The target was an HTH iclR-type domain-containing protein from Amycolatopsis; the sequence used may be a single domain of it.

Target sequence: MAPEEREAFDKDPLWNSIGQVIWLLRQAERNHLPPLRTIEVASAMRIHQTRASELLNDLERLRRVSARKKGRQVSWSIGPGEL

Starting binder sequence: SEEEEEEEELLRNGKFSARQLALILMVLIRNLEQALEAGPPDPLRRFIKMAREVLKAVEKVEGDEDDPQVIRVIKKFAAKLRKVVKRAEASVSS

Co-folded model of the target and the binder:
């Protein structure tokens, strides 16, 4: 995605999926909820689980979120630099 | 739209847990606040409709949830959502 498209996408309330994921995980942390499952992120954002997984994996690669893996379960929390 | 009707049906049929509803409340508040800043009324009307259905679903689930932390989160964010909905309703009426 071109930088100009990414900036416009990030500012659009209906298309700012990155901002919503970061905000959601930050809110969960602040309210002392355990790390969120991918399906919980998807349902809260009202997007397909595949799309939520793609966003979360991209954000983990950028170190903006952290994945906790226990067997087959993956749970997501805000990255330490995003608090 | 079909997507909105499916979500309303899921809410009405109790398909979301209390924990999931807490998270839905959080995101919906953000959606409404951003839509208020953006200005166009069509996103506001859609989010207001969804917010009303979510608040109805919260009332059905709140009595059944055992985890006091989840209950606390739901009450906190349901109260906040009600305030933001009033602001959004005023905005689409002007």
């Amino acid at each position: 995605m071109a930088p100009e498209e990414r900036e416009a996408f990030d500012k659009d309330p209906l298309w700012n999926s990155i901002g919503q994921v970061i905000w959601l995980l930050r809110q969960a942390e602040r309210n002392h909820l355990p790390p969120l499952r991918t399906i919980e992120v998807a349902s809260a954002m009202r997007i397909h689980q595949t799309r939520a997984s793609e966003l979360l994996n991209d954000l983990e690669r950028l170190r903006r979120v952290s994945a906790r893996k226990k067997g087959r379960q993956v749970s997501w929390s805000i990255g330490p630099g995003e608090l | 739209s079909e997507e909105e009707e499916e979500e309303e049906e899921l809410l009405r049929n109790g398909k979301f847990s209390a924990r999931q509803l807490a998270l839905i409340l959080m995101v919906l508040i953000r959606n409404l606040e951003q839509a208020l800043e953006a200005g166009p009324p069509d996103p506001l009307r859609r989010f207001i409709k969804m917010a009303r259905e979510v608040l109805k679903a919260v009332e059905k689930v709140e009595g059944d949830e055992d985890d006091p932390q989840v209950i606390r989160v739901i009450k906190k964010f349901a109260a906040k959502l009600r305030k933001v909905v009033k602001r959004a309703e005023a905005s689409v009426s002007s």

The structures were predicted, and the changes in binding were likewise computed, by a model that scores predicted interfaces; nothing here was measured.

### Design 1: R19Y

The replacement R19Y, in the binder's second helix, came out far behind the starting design in the prediction. The original R19 lay against P34 and E40 of the target, formed a salt bridge with E40, and hydrogen-bonded through its side chain to the backbone of P35. With Y19 the model settled on no reliable placement of the binder. Tyrosine has no positive charge to offer E40, which may be part of the reason. The starting design remained the working design.

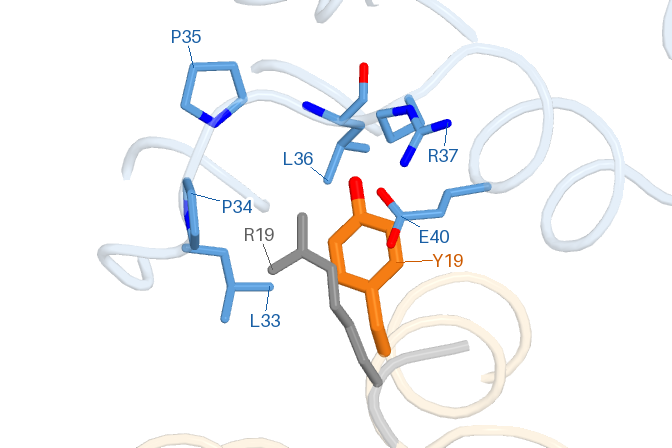
Close-up of R19Y, with the variant laid onto the earlier design's pose, the old side chain in gray, the new one in orange and target residues L33, P34, P35, L36, R37 and E40 in blue. Throughout, dashed lines are the polar contacts of just the one model drawn; only those that persist from model to model count as bonds in the text.

### Design 2: M26W

M26W, also in the second helix, was expected to reduce affinity greatly. M26 had rested on W23 and L24, two hydrophobic residues in a helix of the target. The tryptophan variant gave no dependable docked arrangement, so no new contacts can be described. Tryptophan is much bulkier than methionine and far more rigid, and the likeliest reading is that this part of the interface had no room for it. The working design was unchanged.

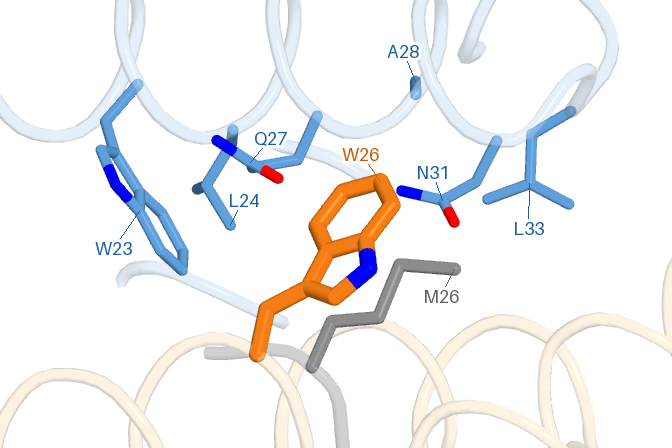
Close-up of M26W, with target residues W23, L24, Q27, A28, N31 and L33.

### Design 3: I24L

Replacing I24 with leucine, again in helix 2, put the design ahead in the prediction. I24 had only grazed S43 and A44, which lie on a target helix, whereas L24 packed against A44. The gain came despite a loss elsewhere: binder E7 no longer formed its salt bridge with target R46. Leucine is as hydrophobic as isoleucine and the same size but branches differently, and that shape probably suited the small alanine better. I24L was carried forward, and the design containing it became the working design.

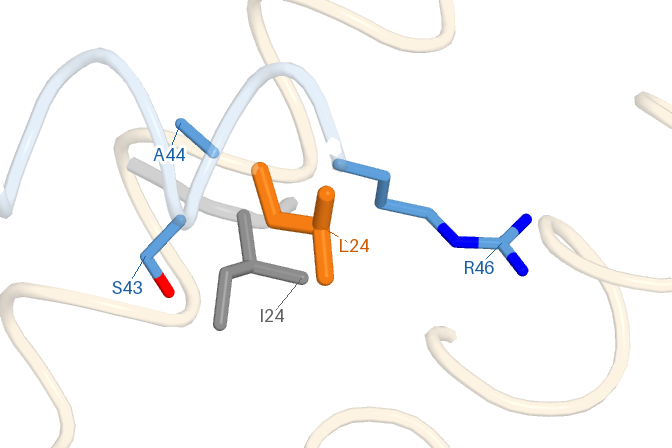
Close-up of I24L, with target residues S43, A44 and R46.

### Design 4: M26W

M26W was now made alongside L24, and it again fell far behind the working design. Before the replacement, M26 packed on W23, L24 and Q27 of the target. Afterwards the model once more found no placement it could trust. The change at position 24 had therefore not made the site tolerant of tryptophan, which is consistent with the side chain simply being too large. M26 was kept.

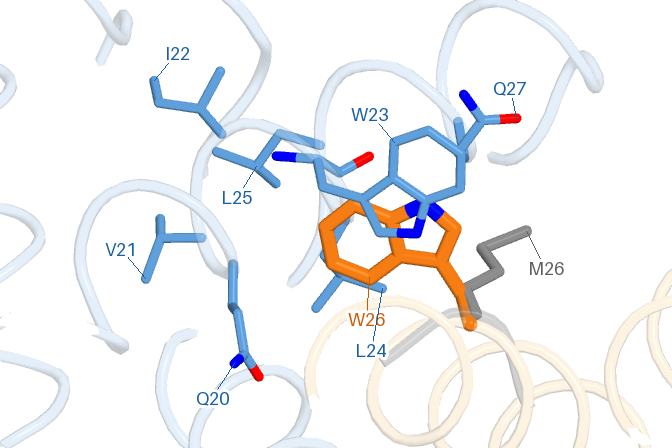
Close-up of M26W beside L24, with the variant laid onto the earlier design's pose and target residues Q20, V21, I22, W23, L24, L25 and Q27.

### Design 5: M50F

The replacement M50F, in helix 3 of the binder, came out behind. M50 had packed on target R46, a loop residue, and F50 did the same. The salt bridge between binder E7 and target R46 even returned. Judged by contacts alone, the variant should have done at least as well, so they do not account for the predicted loss. The working design kept its methionine.

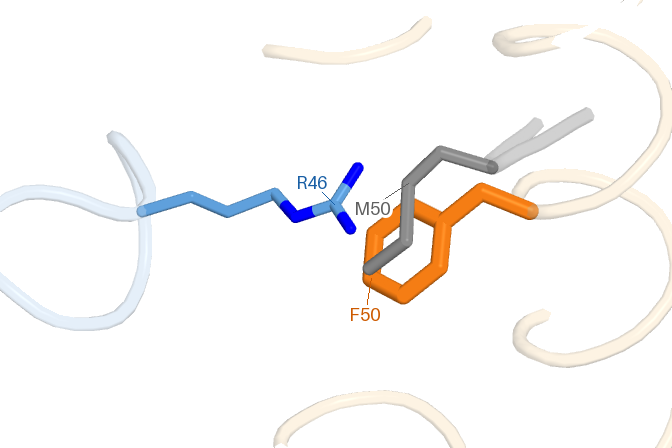
Close-up of M50F, with target residue R46.

### Design 6: E7D

E7D, in the binder's first helix, made little difference: the prediction placed it about level with the working design. E7 had packed on target S43, while D7 made only slight contact with target R46. Aspartate keeps the negative charge on a shorter side chain, which probably explains the weaker reach. Other binder residues gained contacts: Q20 hydrogen-bonded to S43, L24 packed on R46 and V27 packed on target Q20. These brought no clear net benefit, and E7 was retained.

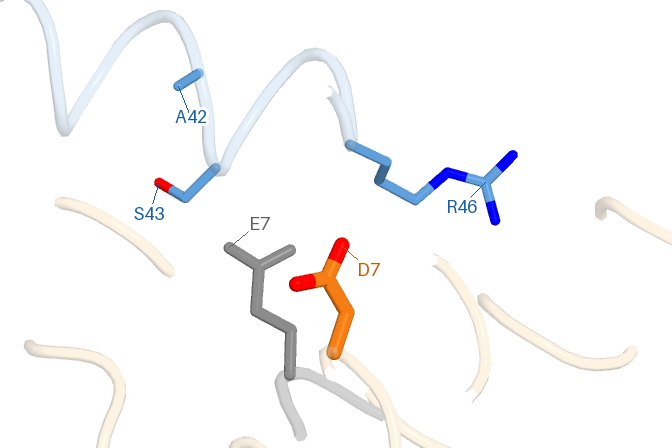
Close-up of E7D, with target residues A42, S43 and R46.

### Design 7: K76I

With K76I, in helix 4, predicted affinity dropped sharply. K76 sat beside target N31, near the end of a target helix, and touched it only lightly in the working design, although it had hydrogen-bonded to that residue in the starting one. The isoleucine variant had no reliable docked arrangement. Isoleucine's side chain cannot form a hydrogen bond with the polar asparagine, but so slight a contact hardly explains so large a loss. K76 stayed.

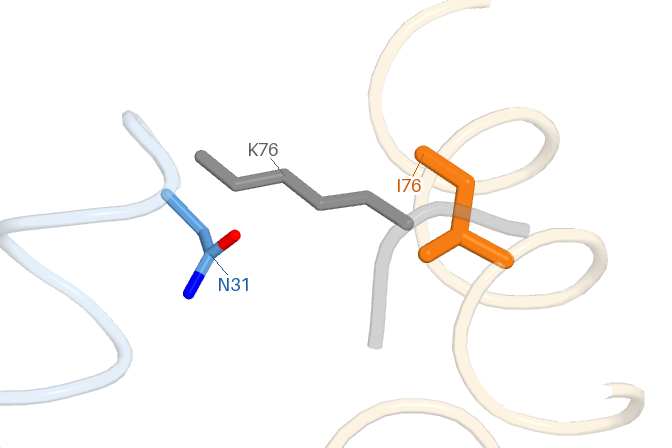
Close-up of K76I, with target residue N31.

### Design 8: R19F

R19F was another replacement at position 19, and it came out far behind. In the working design, R19 packed on P34, hydrogen-bonded to that residue's backbone and formed a salt bridge with E40. With F19 the binder could not be placed with any certainty. Phenylalanine, like the tyrosine tried earlier, is a rigid aromatic residue without a charge, and this spot between a proline-rich loop and an acidic residue seems to suit neither. Arginine was kept.

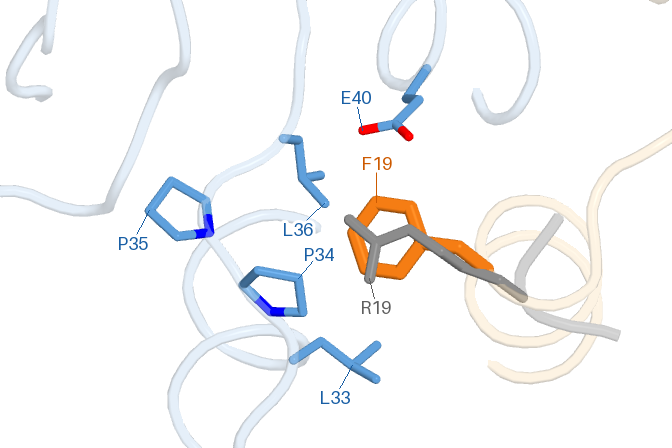
Close-up of R19F, with target residues L33, P34, P35, L36 and E40.

### Design 9: F77Q

The replacement F77Q, in helix 4, was expected to reduce affinity greatly. F77 had packed on target N31; Q77 only brushed against it. Although glutamine could in principle hydrogen-bond with an asparagine, none was predicted here. Losing the broad aromatic surface is the probable cause of the weaker contact. The working design went on with F77.

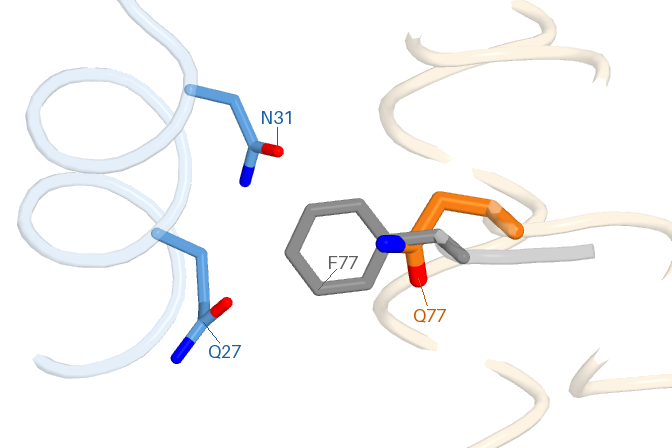
Close-up of F77Q, with target residues Q27 and N31.

### Design 10: Q20W

Q20W, in helix 2, fell far behind in the prediction. Binder Q20 had made only a light contact with target S43. Once tryptophan took its place, no trustworthy arrangement of the complex emerged. A light contact can look like space waiting to be filled, yet a side chain this large was probably too bulky for the site. Q20 was left as it was.

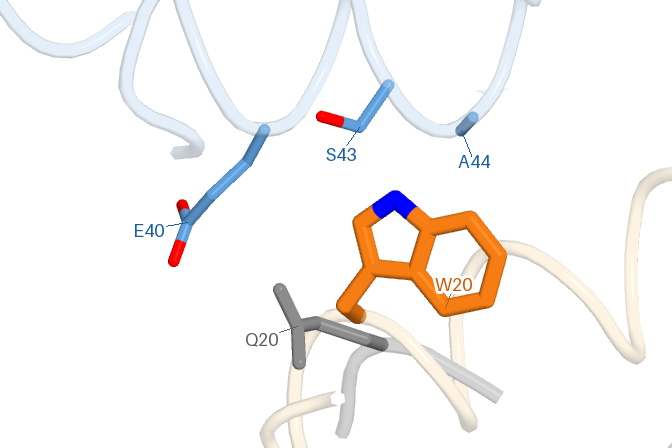
Close-up of Q20W, with target residues E40, S43 and A44.

### Design 11: R30G

R30G, towards the end of helix 2, came out ahead. R30 had packed on target W23, and G30, which has no side chain beyond a hydrogen, barely reached it. The design therefore improved in the prediction while giving up contact, and the listed contacts offer no explanation. Glycine also tends to destabilize helices, a cost worth remembering when reading this result. The replacement was carried forward, so the working design now held L24 and G30.

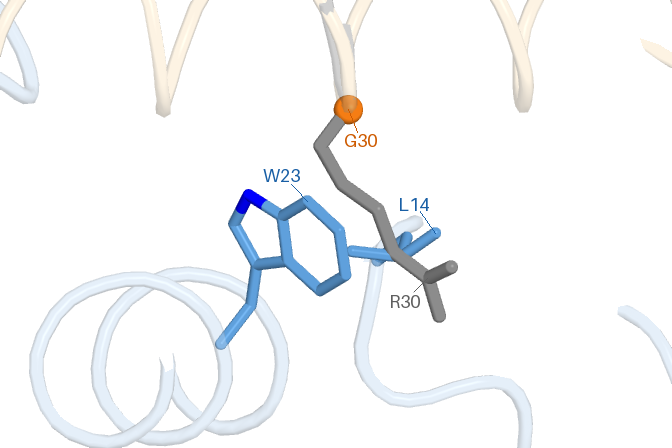
Close-up of R30G, with the old binder laid onto the new pose and target residues L14 and W23.

### Design 12: R19N

Asparagine at position 19, the replacement R19N, left the design far behind. R19 was by now packing on P34 and E40, hydrogen-bonding to the backbone of both P34 and P35, and holding its salt bridge with E40. The N19 variant had no confidently predicted placement. Asparagine is polar but short and uncharged, so it probably could not stand in for arginine's long reach. R19 remained.

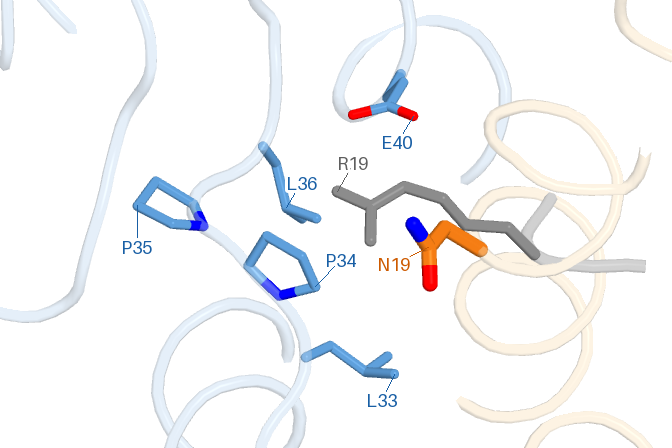
Close-up of R19N, with the variant laid onto the earlier design's pose and target residues L33, P34, P35, L36 and E40.

### Design 13: A35E

A35E, near the end of helix 2, was predicted to weaken binding severely. A35 had no lasting contact with the target, and the glutamate variant could not be docked reliably. The replacement exchanged a small, neutral side chain for a larger, negatively charged one, but the contacts do not show why that mattered so much. The working design kept its alanine.

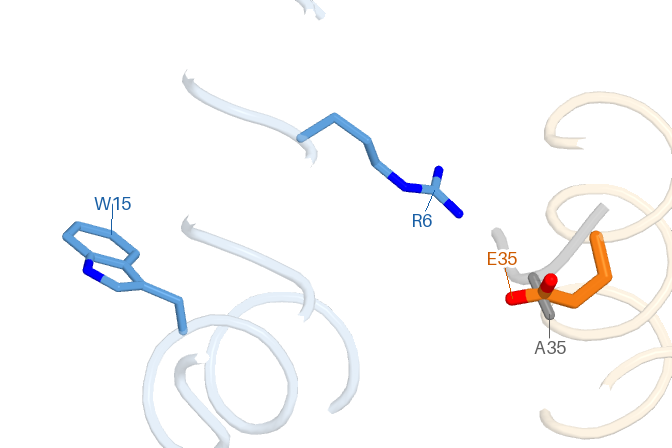
Close-up of A35E, with target residues R6 and W15.

### Design 14: V27L

The replacement V27L, in the middle of helix 2, came out far behind. V27 had packed on L24, A44 and M45 of the target; L27 packed on Q20 and M45 instead. Around it, binder Q20 gained S43, L23 gained E40 and M26 gained target N31, while R19 lost P34, M26 lost L24 and binder N31 lost a hydrogen bond to target R46. The slightly larger leucine probably upset a close fit against L24 and A44. Valine was retained.

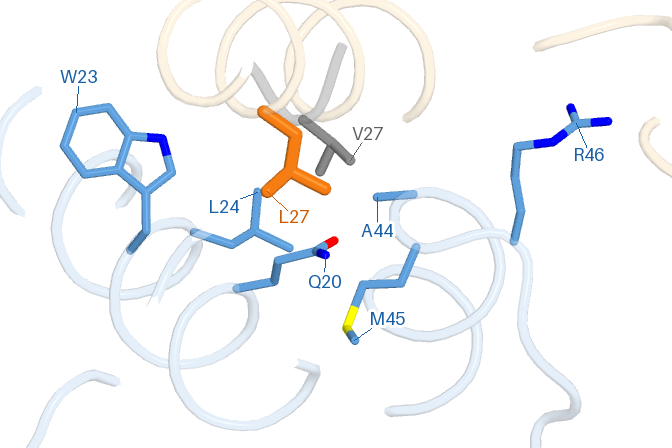
Close-up of V27L, with target residues Q20, W23, L24, A44, M45 and R46.

### Design 15: L28F

L28F, one position further along helix 2, fell behind the working design. Both L28 and F28 made only marginal contact with target R46, so the differences lay elsewhere: R19 no longer packed on P34, V27 no longer packed on M45, and binder N31 lost its hydrogen bond to target R46. The bulkier aromatic ring may have disturbed these neighbours. L28 was kept.

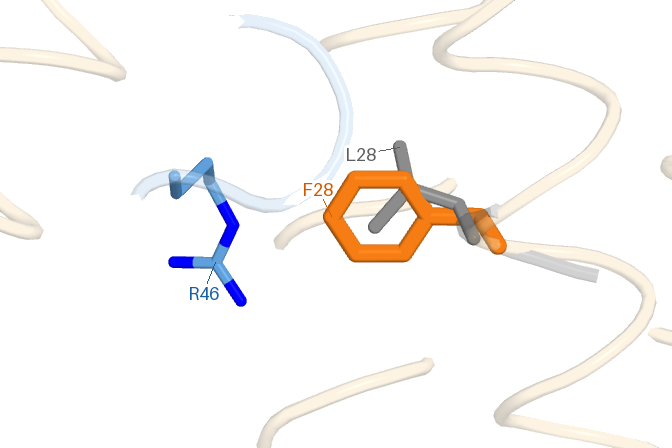
Close-up of L28F, with target residue R46.

### Design 16: R19L

R19L came out about level with the working design. Leucine gave up arginine's salt bridge with E40 and its hydrogen bonds to the backbone of P34 and P35, but packed on L33, P34, L36 and E40. The binder also shifted on the target. L23 gained E40, M50 gained R46 and V73 gained L33; M26 lost its backbone hydrogen bond to W23, and both M26 and V27 lost L24. Hydrophobic packing seems to have made up for the missing charge. With no clear gain, R19 stayed.

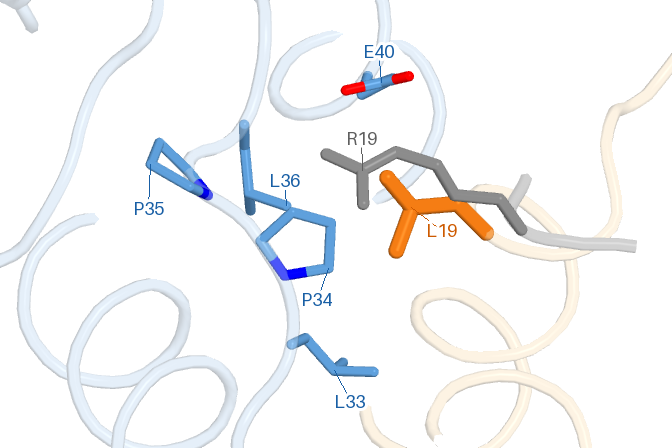
Close-up of R19L, with target residues L33, P34, P35, L36 and E40.

### Design 17: P41K

P41K, at the start of helix 3, was expected to enhance affinity. Neither P41 nor K41 had a steady contact with the target. Elsewhere, binder E7 stopped packing on target R46 and came close to E40, a residue of like charge, and binder Q34 lost its packing on target W15. None of this would be expected to help, so the contacts leave the improvement unexplained. The replacement was carried forward, giving a working design with L24, G30 and K41.

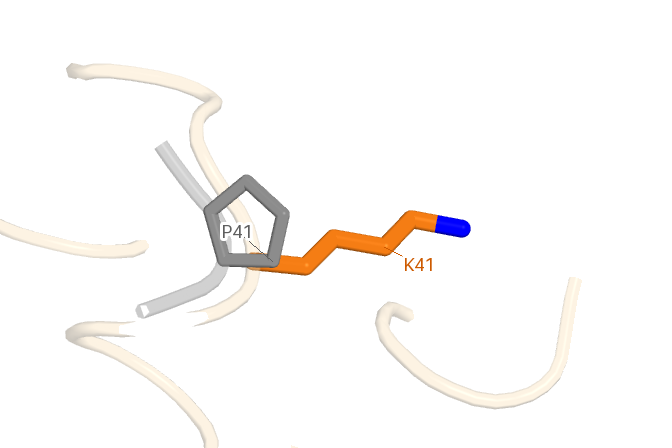
Close-up of P41K, with the old binder laid onto the new pose and no target residue close enough to be drawn.

### Design 18: V27Y

V27Y came out far behind. V27 was packing on L24, A44 and M45, as before, and with tyrosine there the model gave no dependable placement. Tyrosine is much larger than valine, and since leucine had also done badly here, the site probably has little space to spare. V27 was kept.

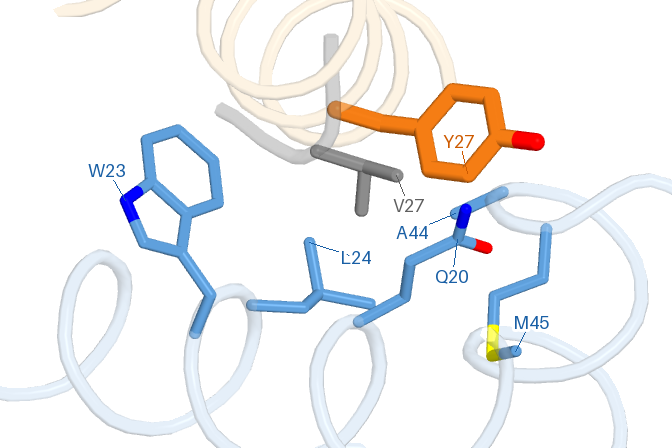
Close-up of V27Y, with target residues Q20, W23, L24, A44 and M45.

### Design 19: N31T

The replacement N31T, near the end of helix 2, was expected to reduce affinity greatly. Binder N31 had only skimmed target Q20, whereas T31 packed on target W15, as did binder F47. The variant thus gained visible contacts and still fared much worse, which the contacts cannot explain. The working design was left with N31.

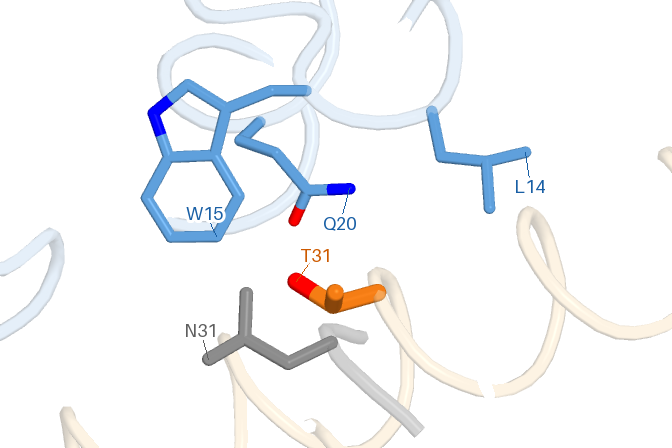
Close-up of N31T, with target residues L14, W15 and Q20.

### The final design

The best design overall combined I24L, R30G and P41K, and was predicted to bind far better than the starting design.

Final binder sequence: SEEEEEEEELLRNGKFSARQLALLLMVLIGNLEQALEAGPKDPLRRFIKMAREVLKAVEKVEGDEDDPQVIRVIKKFAAKLRKVVKRAEASVSS

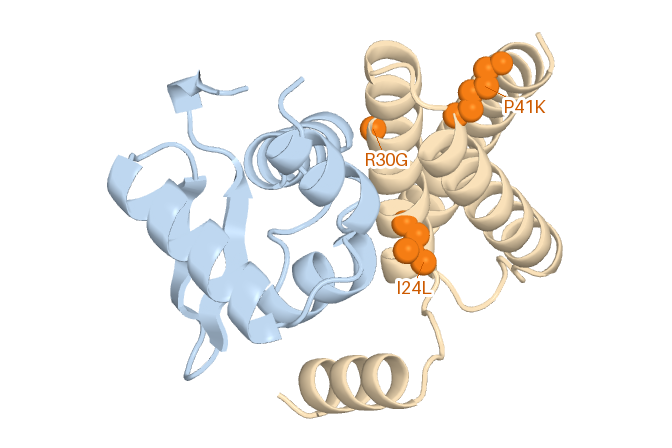
The whole final complex, with the target in pale blue, the binder in pale orange and the side chains that differ from the start shown as orange spheres.

### What this target wants from a binder

The predictions favor a binder whose second helix carries most of the interface. At its centre, V27 and L24 pack on A44, and V27 and M26 reach L24 of the target. These positions call for compact or flexible hydrophobic side chains: leucine was preferred to isoleucine at 24, tryptophan failed twice at 26, and both leucine and tyrosine failed at 27.

Position 19 faces P34, P35 and E40. Arginine suits it, pairing with the acidic residue and hydrogen-bonding to the loop backbone. Leucine did about as well, so the charge is not strictly required, but tyrosine, phenylalanine and asparagine all did badly.

In helix 4, K76 and F77 meet target N31, and the single replacement tried at each was strongly disfavored. Q69, which hydrogen-bonds to the backbone of N31, was never varied. In helix 1, E4 and E8 form salt bridges with R37 in the final model, also untested, while E7 sits uncomfortably close to E40.

The predictions advise against large aromatic side chains in helix 2, where every one tried, at positions 19, 20, 26, 27 and 28, lowered the predicted affinity. They also caution against judging by contacts alone: G30 and K41 helped without adding any of their own, and T31 added one and did much worse.